The target is a gamma-glutamylcyclotransferase family protein from Virgibacillus. The site considered here is made mostly of loops and helices, with a mix of nonpolar, polar and charged side chains.

Target sequence: MSEKYMVFVYGTLRKEESNNEFLANSRLVAEGAWTAGKLYSTTSYYPVLEKYKYGKVYGELYEVTKDKLEELDVLEGYIGEGKNNLYDRIEQTIFTDKASWLAYLYVMSIKSMEMRLSVIESGDWKRHVP

The starting design is a helical minibinder of 78 residues: DYLFMIYRLKVIHDNIGDAELAIKYVRVIQRQLAKSGDESEVGREAKRTLEEILEALERGNLDDAIEAIERLKEIFRQ

Predicted complex (target, then binder):
Amino acid sequence: MSEKYMVFVYGTLRKEESNNEFLANSRLVAEGAWTAGKLYSTTSYYPVLEKYKYGKVYGELYEVTKDKLEELDVLEGYIGEGKNNLYDRIEQTIFTDKASWLAYLYVMSIKSMEMRLSVIESGDWKRHVP
Amino acid sequence: DYLFMIYRLKVIHDNIGDAELAIKYVRVIQRQLAKSGDESEVGREAKRTLEEILEALERGNLDDAIEAIERLKEIFRQ
């Protein structure tokens, strides 16, 4: 029996976004979800979420296998806790209209802070216009 | 702007001793580059260099893999 994990996605992994195919066989738990944070775009047209108590970032919640989580770690450049990661993977409360969930998400690391960032005021990658 | 590609290459280098994992990272870069539709000279050169990295990793030639990784970083910095 494979282990299952909850993952919140807010950028290129979202439904109909460029990397959603990584989640093609994963169960979409909630299409309308949100969590605390600040959302930025980078000069490479990838979003990054800064852990931030008072902001709101919109996204989707998926259920994934352990193998899929490892694939997402490779995509996001997460090697491990305390390692020199491209993005850090953390756990945080994710809200939906019906429930809340503890889920993984990929957030700003020291490496990603070196990038030029622009705030996405809406907190919603799908409403972002380049 | 190839900044995320450069960062991905750094992850490969940091994990070069785990060939299976390094190959997975190379495959991610290949996939992302193909999806971008990048037909520039940089994009074409990058595709060729990614194949060199993959071949070197598959043969266990880490020196060649590292050399090609560094060359690809410079290609992306153009």

All structures and binding effects described here are computed, not measured. Each variant is compared with its parent, the best design up to that point. Swaps always refer to the binder.

## Variant 1

What happens when Y7F removes a hydroxyl from helix 1?

The swap is predicted to be harmless, with no real gain. Neither the starting design nor the variant can be placed reliably on the target, so there are no contacts to compare. The parent stays.

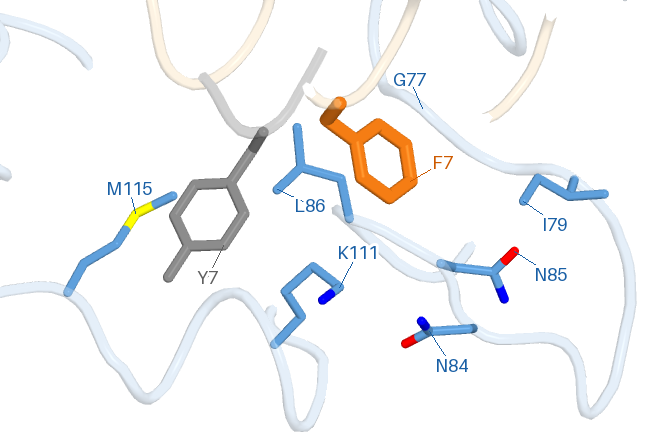
Y7F near target Leu86, Lys111 and Met115, with the old side chain gray, the new one orange and target residues blue. Here and below, any dashes link polar atoms that lie close in one sampled model; only those that persist from model to model count as bonds in the text.

## Variant 2

How does helix 2 take K24Y, R31E, Q32N and K35E?

This variant underperforms in silico and is dropped. The helix becomes much more negative, but neither design has a dependable pose, so contacts cannot explain the decline.

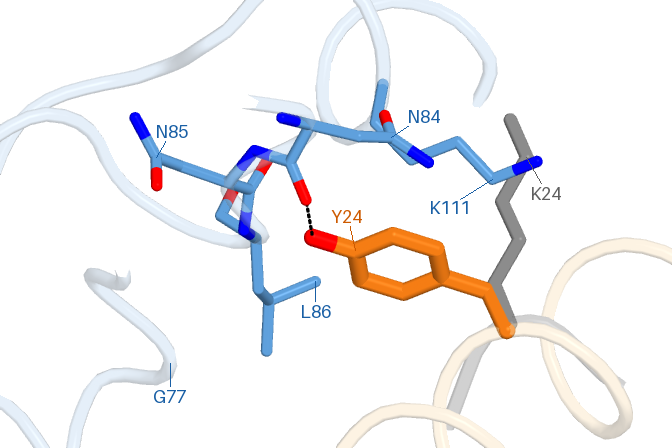
K24Y near target Asn84, Leu86 and Lys111, with the old binder laid onto the new pose.

## Variant 3

What do F4W and Y7R do in helix 1?

They are predicted to be tolerated, leaving the design about level. A defined pose does emerge, with binder Trp4 against target Tyr46 and Leu75, and binder Arg7 against target Leu86. Even so, the starting design remains the parent.

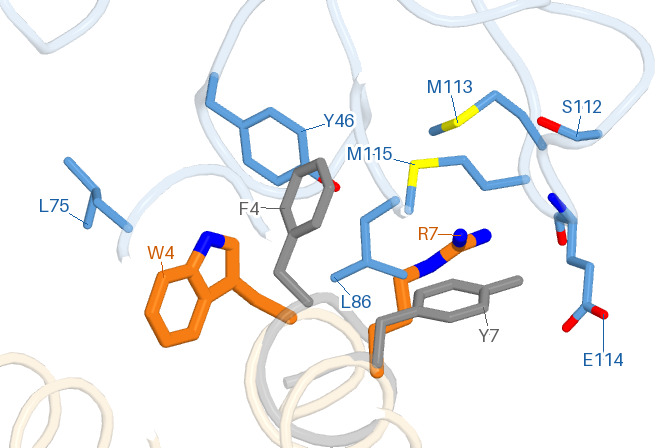
F4W and Y7R with target Tyr46, Leu75 and Leu86.

## Variant 4

How do D1L, L3E, R8Y and R31S fare together?

In silico, they roughly match the parent and are not kept. The variant can be placed on the target: binder Glu3 hydrogen-bonds to target Ser44, while binder Tyr8 rests on target Leu75 and hydrogen-bonds to its backbone. The binder's Leu1 and Ser31 find no consistent partner.

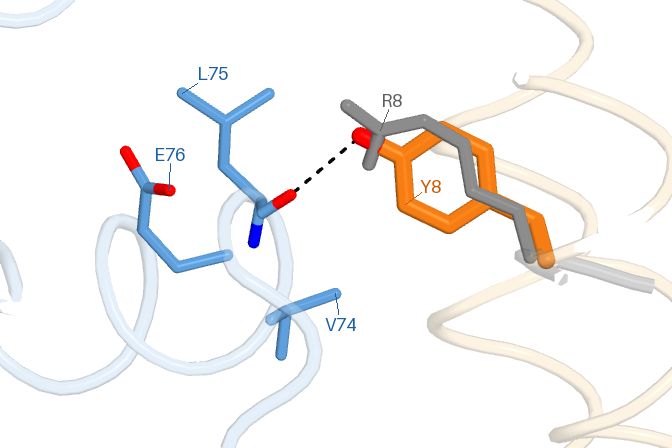
R8Y beside target Val74, Leu75 and Glu76.

## Variant 5

What if F4M alone changes helix 1?

The swap is predicted to be helpful. Where the parent had no settled pose, binder Met4 now lies against target Tyr46 and Leu86. A flexible nonpolar chain may fit this spot better than the rigid rings of phenylalanine or tryptophan. This variant becomes the parent.

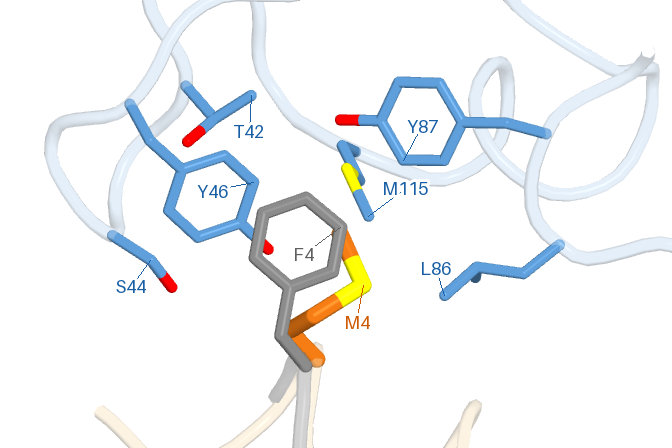
F4M among target Tyr46, Leu86, Tyr87 and Met115.

## Variant 6

What is the effect of R8N, one helical turn along?

It is predicted to be severely damaging. In the parent, binder Arg8 hydrogen-bonds to the backbone of target Leu75 and leans on target Leu86; with asparagine, the pose becomes uncertain. Tyrosine made a bond to the same backbone in variant 4, which suggests that asparagine is too short to reach. Arginine stays.

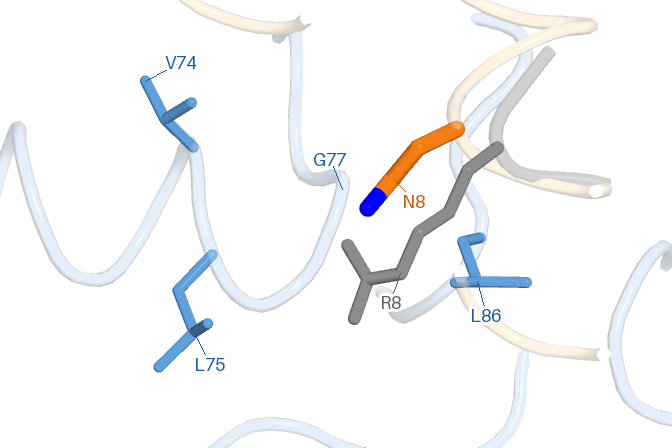
R8N with target Leu75, Gly77 and Leu86.

## Variant 7

Where do Y7N, D14A, Y25I and R31V lead?

The variant underperforms badly in silico, loses its defined pose and is discarded. In the parent, binder Tyr7 meets target Leu86, Glu114 and Met115, and binder Asp14 hydrogen-bonds to target Asn84. Binder Tyr25 covers target Val74, Gly77 and Ile79, while binder Arg31 rests on target Phe22. Every replacement is smaller, so lost contact is a plausible cause, though no single swap can be blamed.

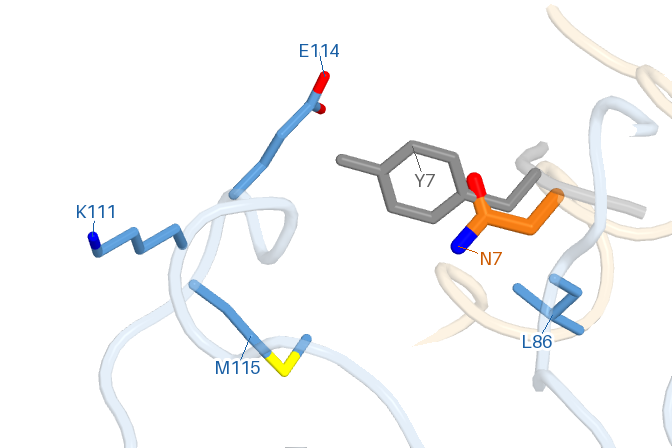
Y7N with target Leu86, Glu114 and Met115.

## Variant 8

What comes of enlarging one side chain and shrinking its neighbor, with Y25W and V28A?

The pair is predicted to be very harmful, and the parent stands. Binder Tyr25 and Val28 both touch target Val74 in the parent, with Val28 also reaching target Leu75. The variant has no reliable placement. Tryptophan may crowd this patch, alanine may leave a gap, or both.

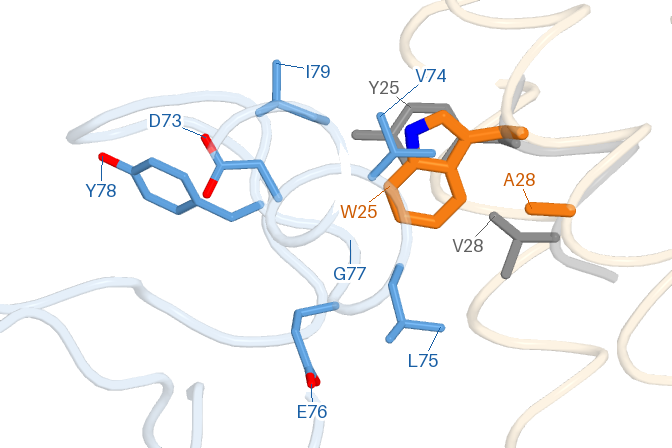
Y25W and V28A near target Val74, Leu75 and Ile79, with the variant laid onto the earlier design's pose.

## Variant 9

How does the design respond to M4T, Y7N and K35L?

It strongly underperforms in silico, so none is kept. The swaps shorten binder Met4 and Tyr7, which both contact target Leu86, and remove binder Lys35, which hydrogen-bonds to target Asn19 and the backbone of target Ser18. Any of these losses could explain why the pose is no longer clear.

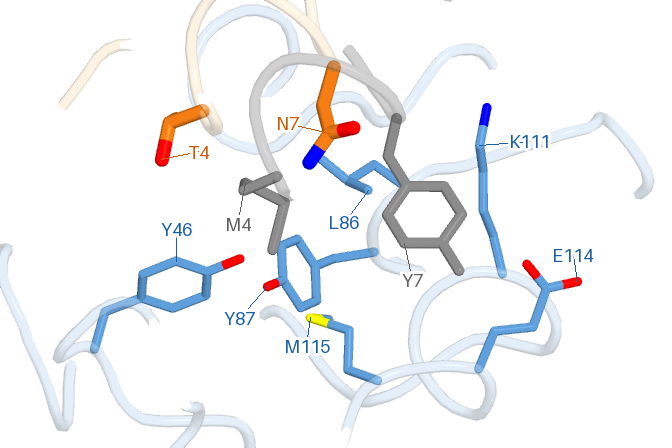
Y7N and M4T near target Tyr46, Leu86 and Met115.

## Variant 10

What happens when Y7F and Y25F remove a hydroxyl from each of the first two helices?

Together they are predicted to be advantageous, and both join F4M in the parent. Binder Phe25 keeps the contacts with target Val74, Gly77 and Ile79, a nonpolar patch that may suit a plain ring. Binder Phe7 stays on target Leu86 but leaves target Glu114 and Met115. Y7F was neutral in the starting design, but neither swap is isolated in this background.

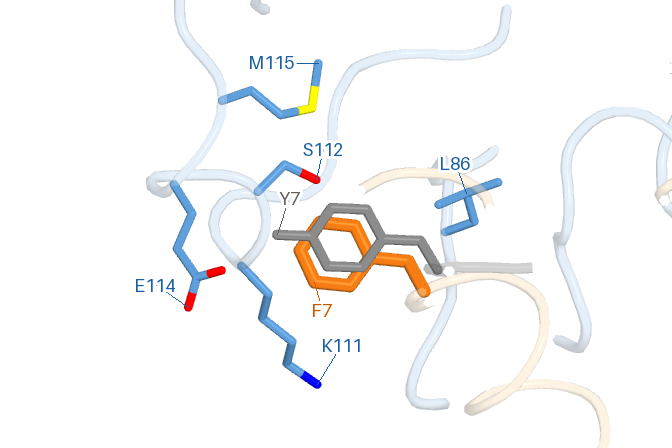
Y7F with target Leu86, Lys111, Glu114 and Met115.

## Variant 11

What follows from D1P, F7Y, V28L and K35L?

This set is predicted to be highly damaging and is left behind, with no trustworthy pose. Proline and leucine lack the polar groups of binder Asp1 and Lys35, which hydrogen-bond to target Thr43 and Asn19 respectively. Binder Leu28 may also be too bulky beside target Val74 and Leu75, and position 7 regains its hydroxyl. These effects cannot be separated.

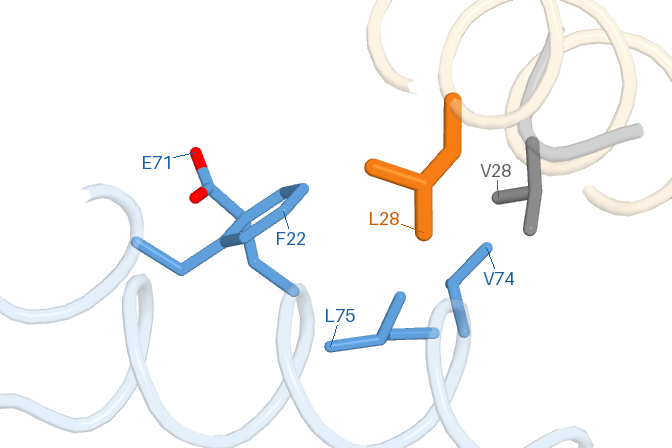
V28L near target Phe22, Val74 and Leu75.

## Variant 12

How do N15V, K35Q and I66L compare with the parent?

The variant outperforms it by a wide margin in silico, and all three swaps carry forward. Binder Val15 touches target Ile79 as asparagine did, but offers a nonpolar surface that may suit it better. Binder Gln35 only grazes target Ser18 and Asn19, giving up lysine's hydrogen bond. Position 66 in helix 4 has no lasting target contact either way. The contacts do not fully explain so large a gain.

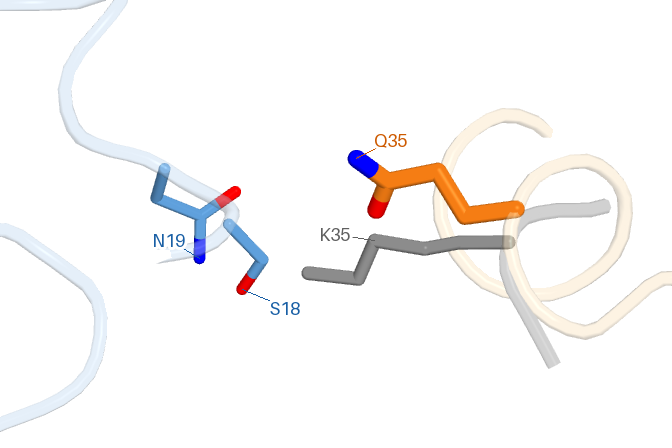
K35Q beside target Ser18 and Asn19.

## Variant 13

What do L3M, K10E, L21Y and A68L bring?

The combination is predicted to be helpful and becomes the parent. Binder Glu10 forms a salt bridge with target Lys111, where the like-charged lysine had no steady partner. Binder Tyr21 settles on target Ile79, whereas leucine only brushed target Val74, and binder Phe7 gains contact with target Lys111. Position 3 loses its contact with target Met115, and position 68 stays out of the interface. The salt bridge and added ring are plausible contributors, but neither is tested alone.

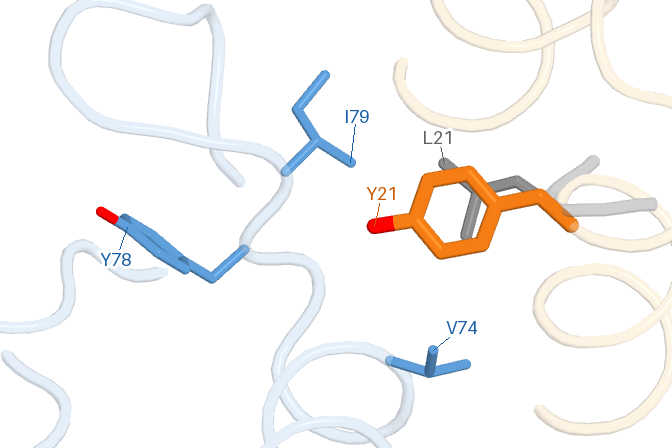
L21Y with target Val74, Tyr78 and Ile79.

## Variant 14

What is the result of D1S, M4R, R8N and V15I?

These swaps are predicted to be very harmful and are rejected; the binder's placement becomes uncertain. M4R puts a charge where methionine nestled among target Tyr46, Leu86, Tyr87 and Met115. R8N, already damaging alone, removes the arginine that bonds to the backbone of target Leu75. The other two swaps alter the partners of target Thr43 and Ile79, with unknown individual effects.

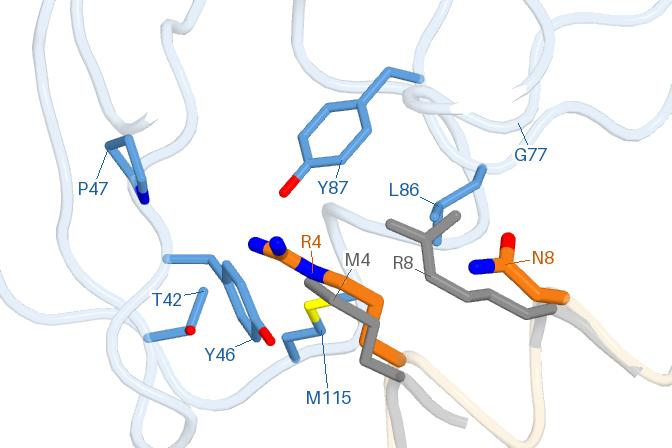
M4R and R8N near target Tyr46, Leu86 and Tyr87, with the variant laid onto the earlier design's pose.

## Variant 15

How do E10Y and F25M play out?

The variant underperforms in silico, so the parent is retained. Binder Tyr10 only skims target Lys111, and the salt bridge is gone. Binder Met25 keeps target Val74 but misses Gly77 and Ile79, suggesting that a flat ring covers them better. Nearby, binder Val28 loses target Val74, while binder Tyr21 picks it up and hydrogen-bonds to the backbone of target Tyr78, apparently without making up the difference.

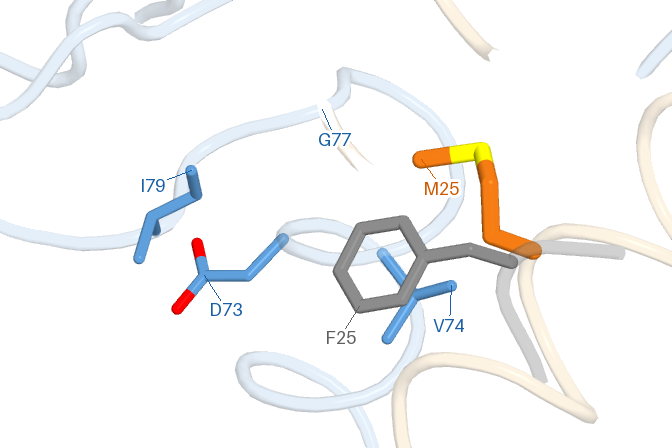
F25M with target Val74, Gly77 and Ile79.

## Variant 16

What happens when F7T, E10D and V11W reshape helix 1?

They are predicted to be strongly damaging and are not adopted. Binder Trp11 reaches beyond valine's partner, target Ile79, to Gly77, Asn85, Leu86 and Lys111, and hydrogen-bonds to the backbone of target Asn84. Binder Met3, Asp14 and Tyr21 gain contacts too.

However, binder Thr7 makes only glancing contacts where phenylalanine lay against target Leu86, Lys111 and Met115, and the shorter binder Asp10 loses the salt bridge. Binder Met4 slips off target Leu86 and Tyr87, and binder Asp1 loses its bond to target Thr43. The new contacts seem to be worth less than those given up.

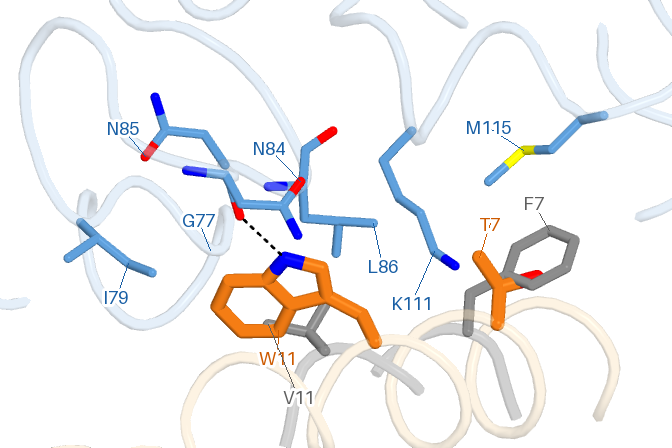
V11W and F7T near target Ile79, Asn84, Leu86 and Lys111, with the old binder laid onto the new pose.

## What this target wants

The best design is variant 13, which far outperforms the start in silico and has a confidently predicted interface. It carries L3M, F4M, Y7F, K10E, N15V, L21Y, Y25F, K35Q, I66L and A68L.

Final sequence: DYMMMIFRLEVIHDVIGDAEYAIKFVRVIQRQLAQSGDESEVGREAKRTLEEILEALERGNLDDALELIERLKEIFRQ

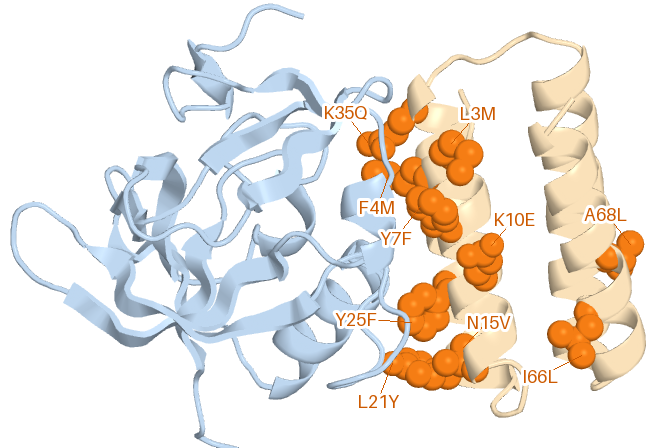
The whole final complex, with the target pale blue, the binder pale orange and side chains that differ from the start as orange spheres.

The predictions favor a largely nonpolar face on helices 1 and 2. The clearest evidence, from single swaps, supports a flexible methionine at binder position 4, among target Tyr46, Leu86, Tyr87 and Met115, and a long hydrogen-bond donor, arginine, at position 8 to reach the backbone of target Leu75.

Combined swaps suggest phenylalanine at position 7 against target Leu86, and at position 25 over target Val74, Gly77 and Ile79. They also support binder Val11, Val15 and Tyr21 around target Ile79, binder Val28 beside target Val74 and Leu75, and binder Glu10 opposite target Lys111. Further polar contacts complete the model: binder Asp1 bonds to target Thr43, and binder Arg31 to target Asn19 and Glu21.

The predictions disfavor asparagine at position 8, along with combinations that put threonine or a charge at 4, place small polar residues at 7, break the salt bridge at 10, or change the shape of 25 and 28. They favor preserving these contacts over adding new ones at their expense.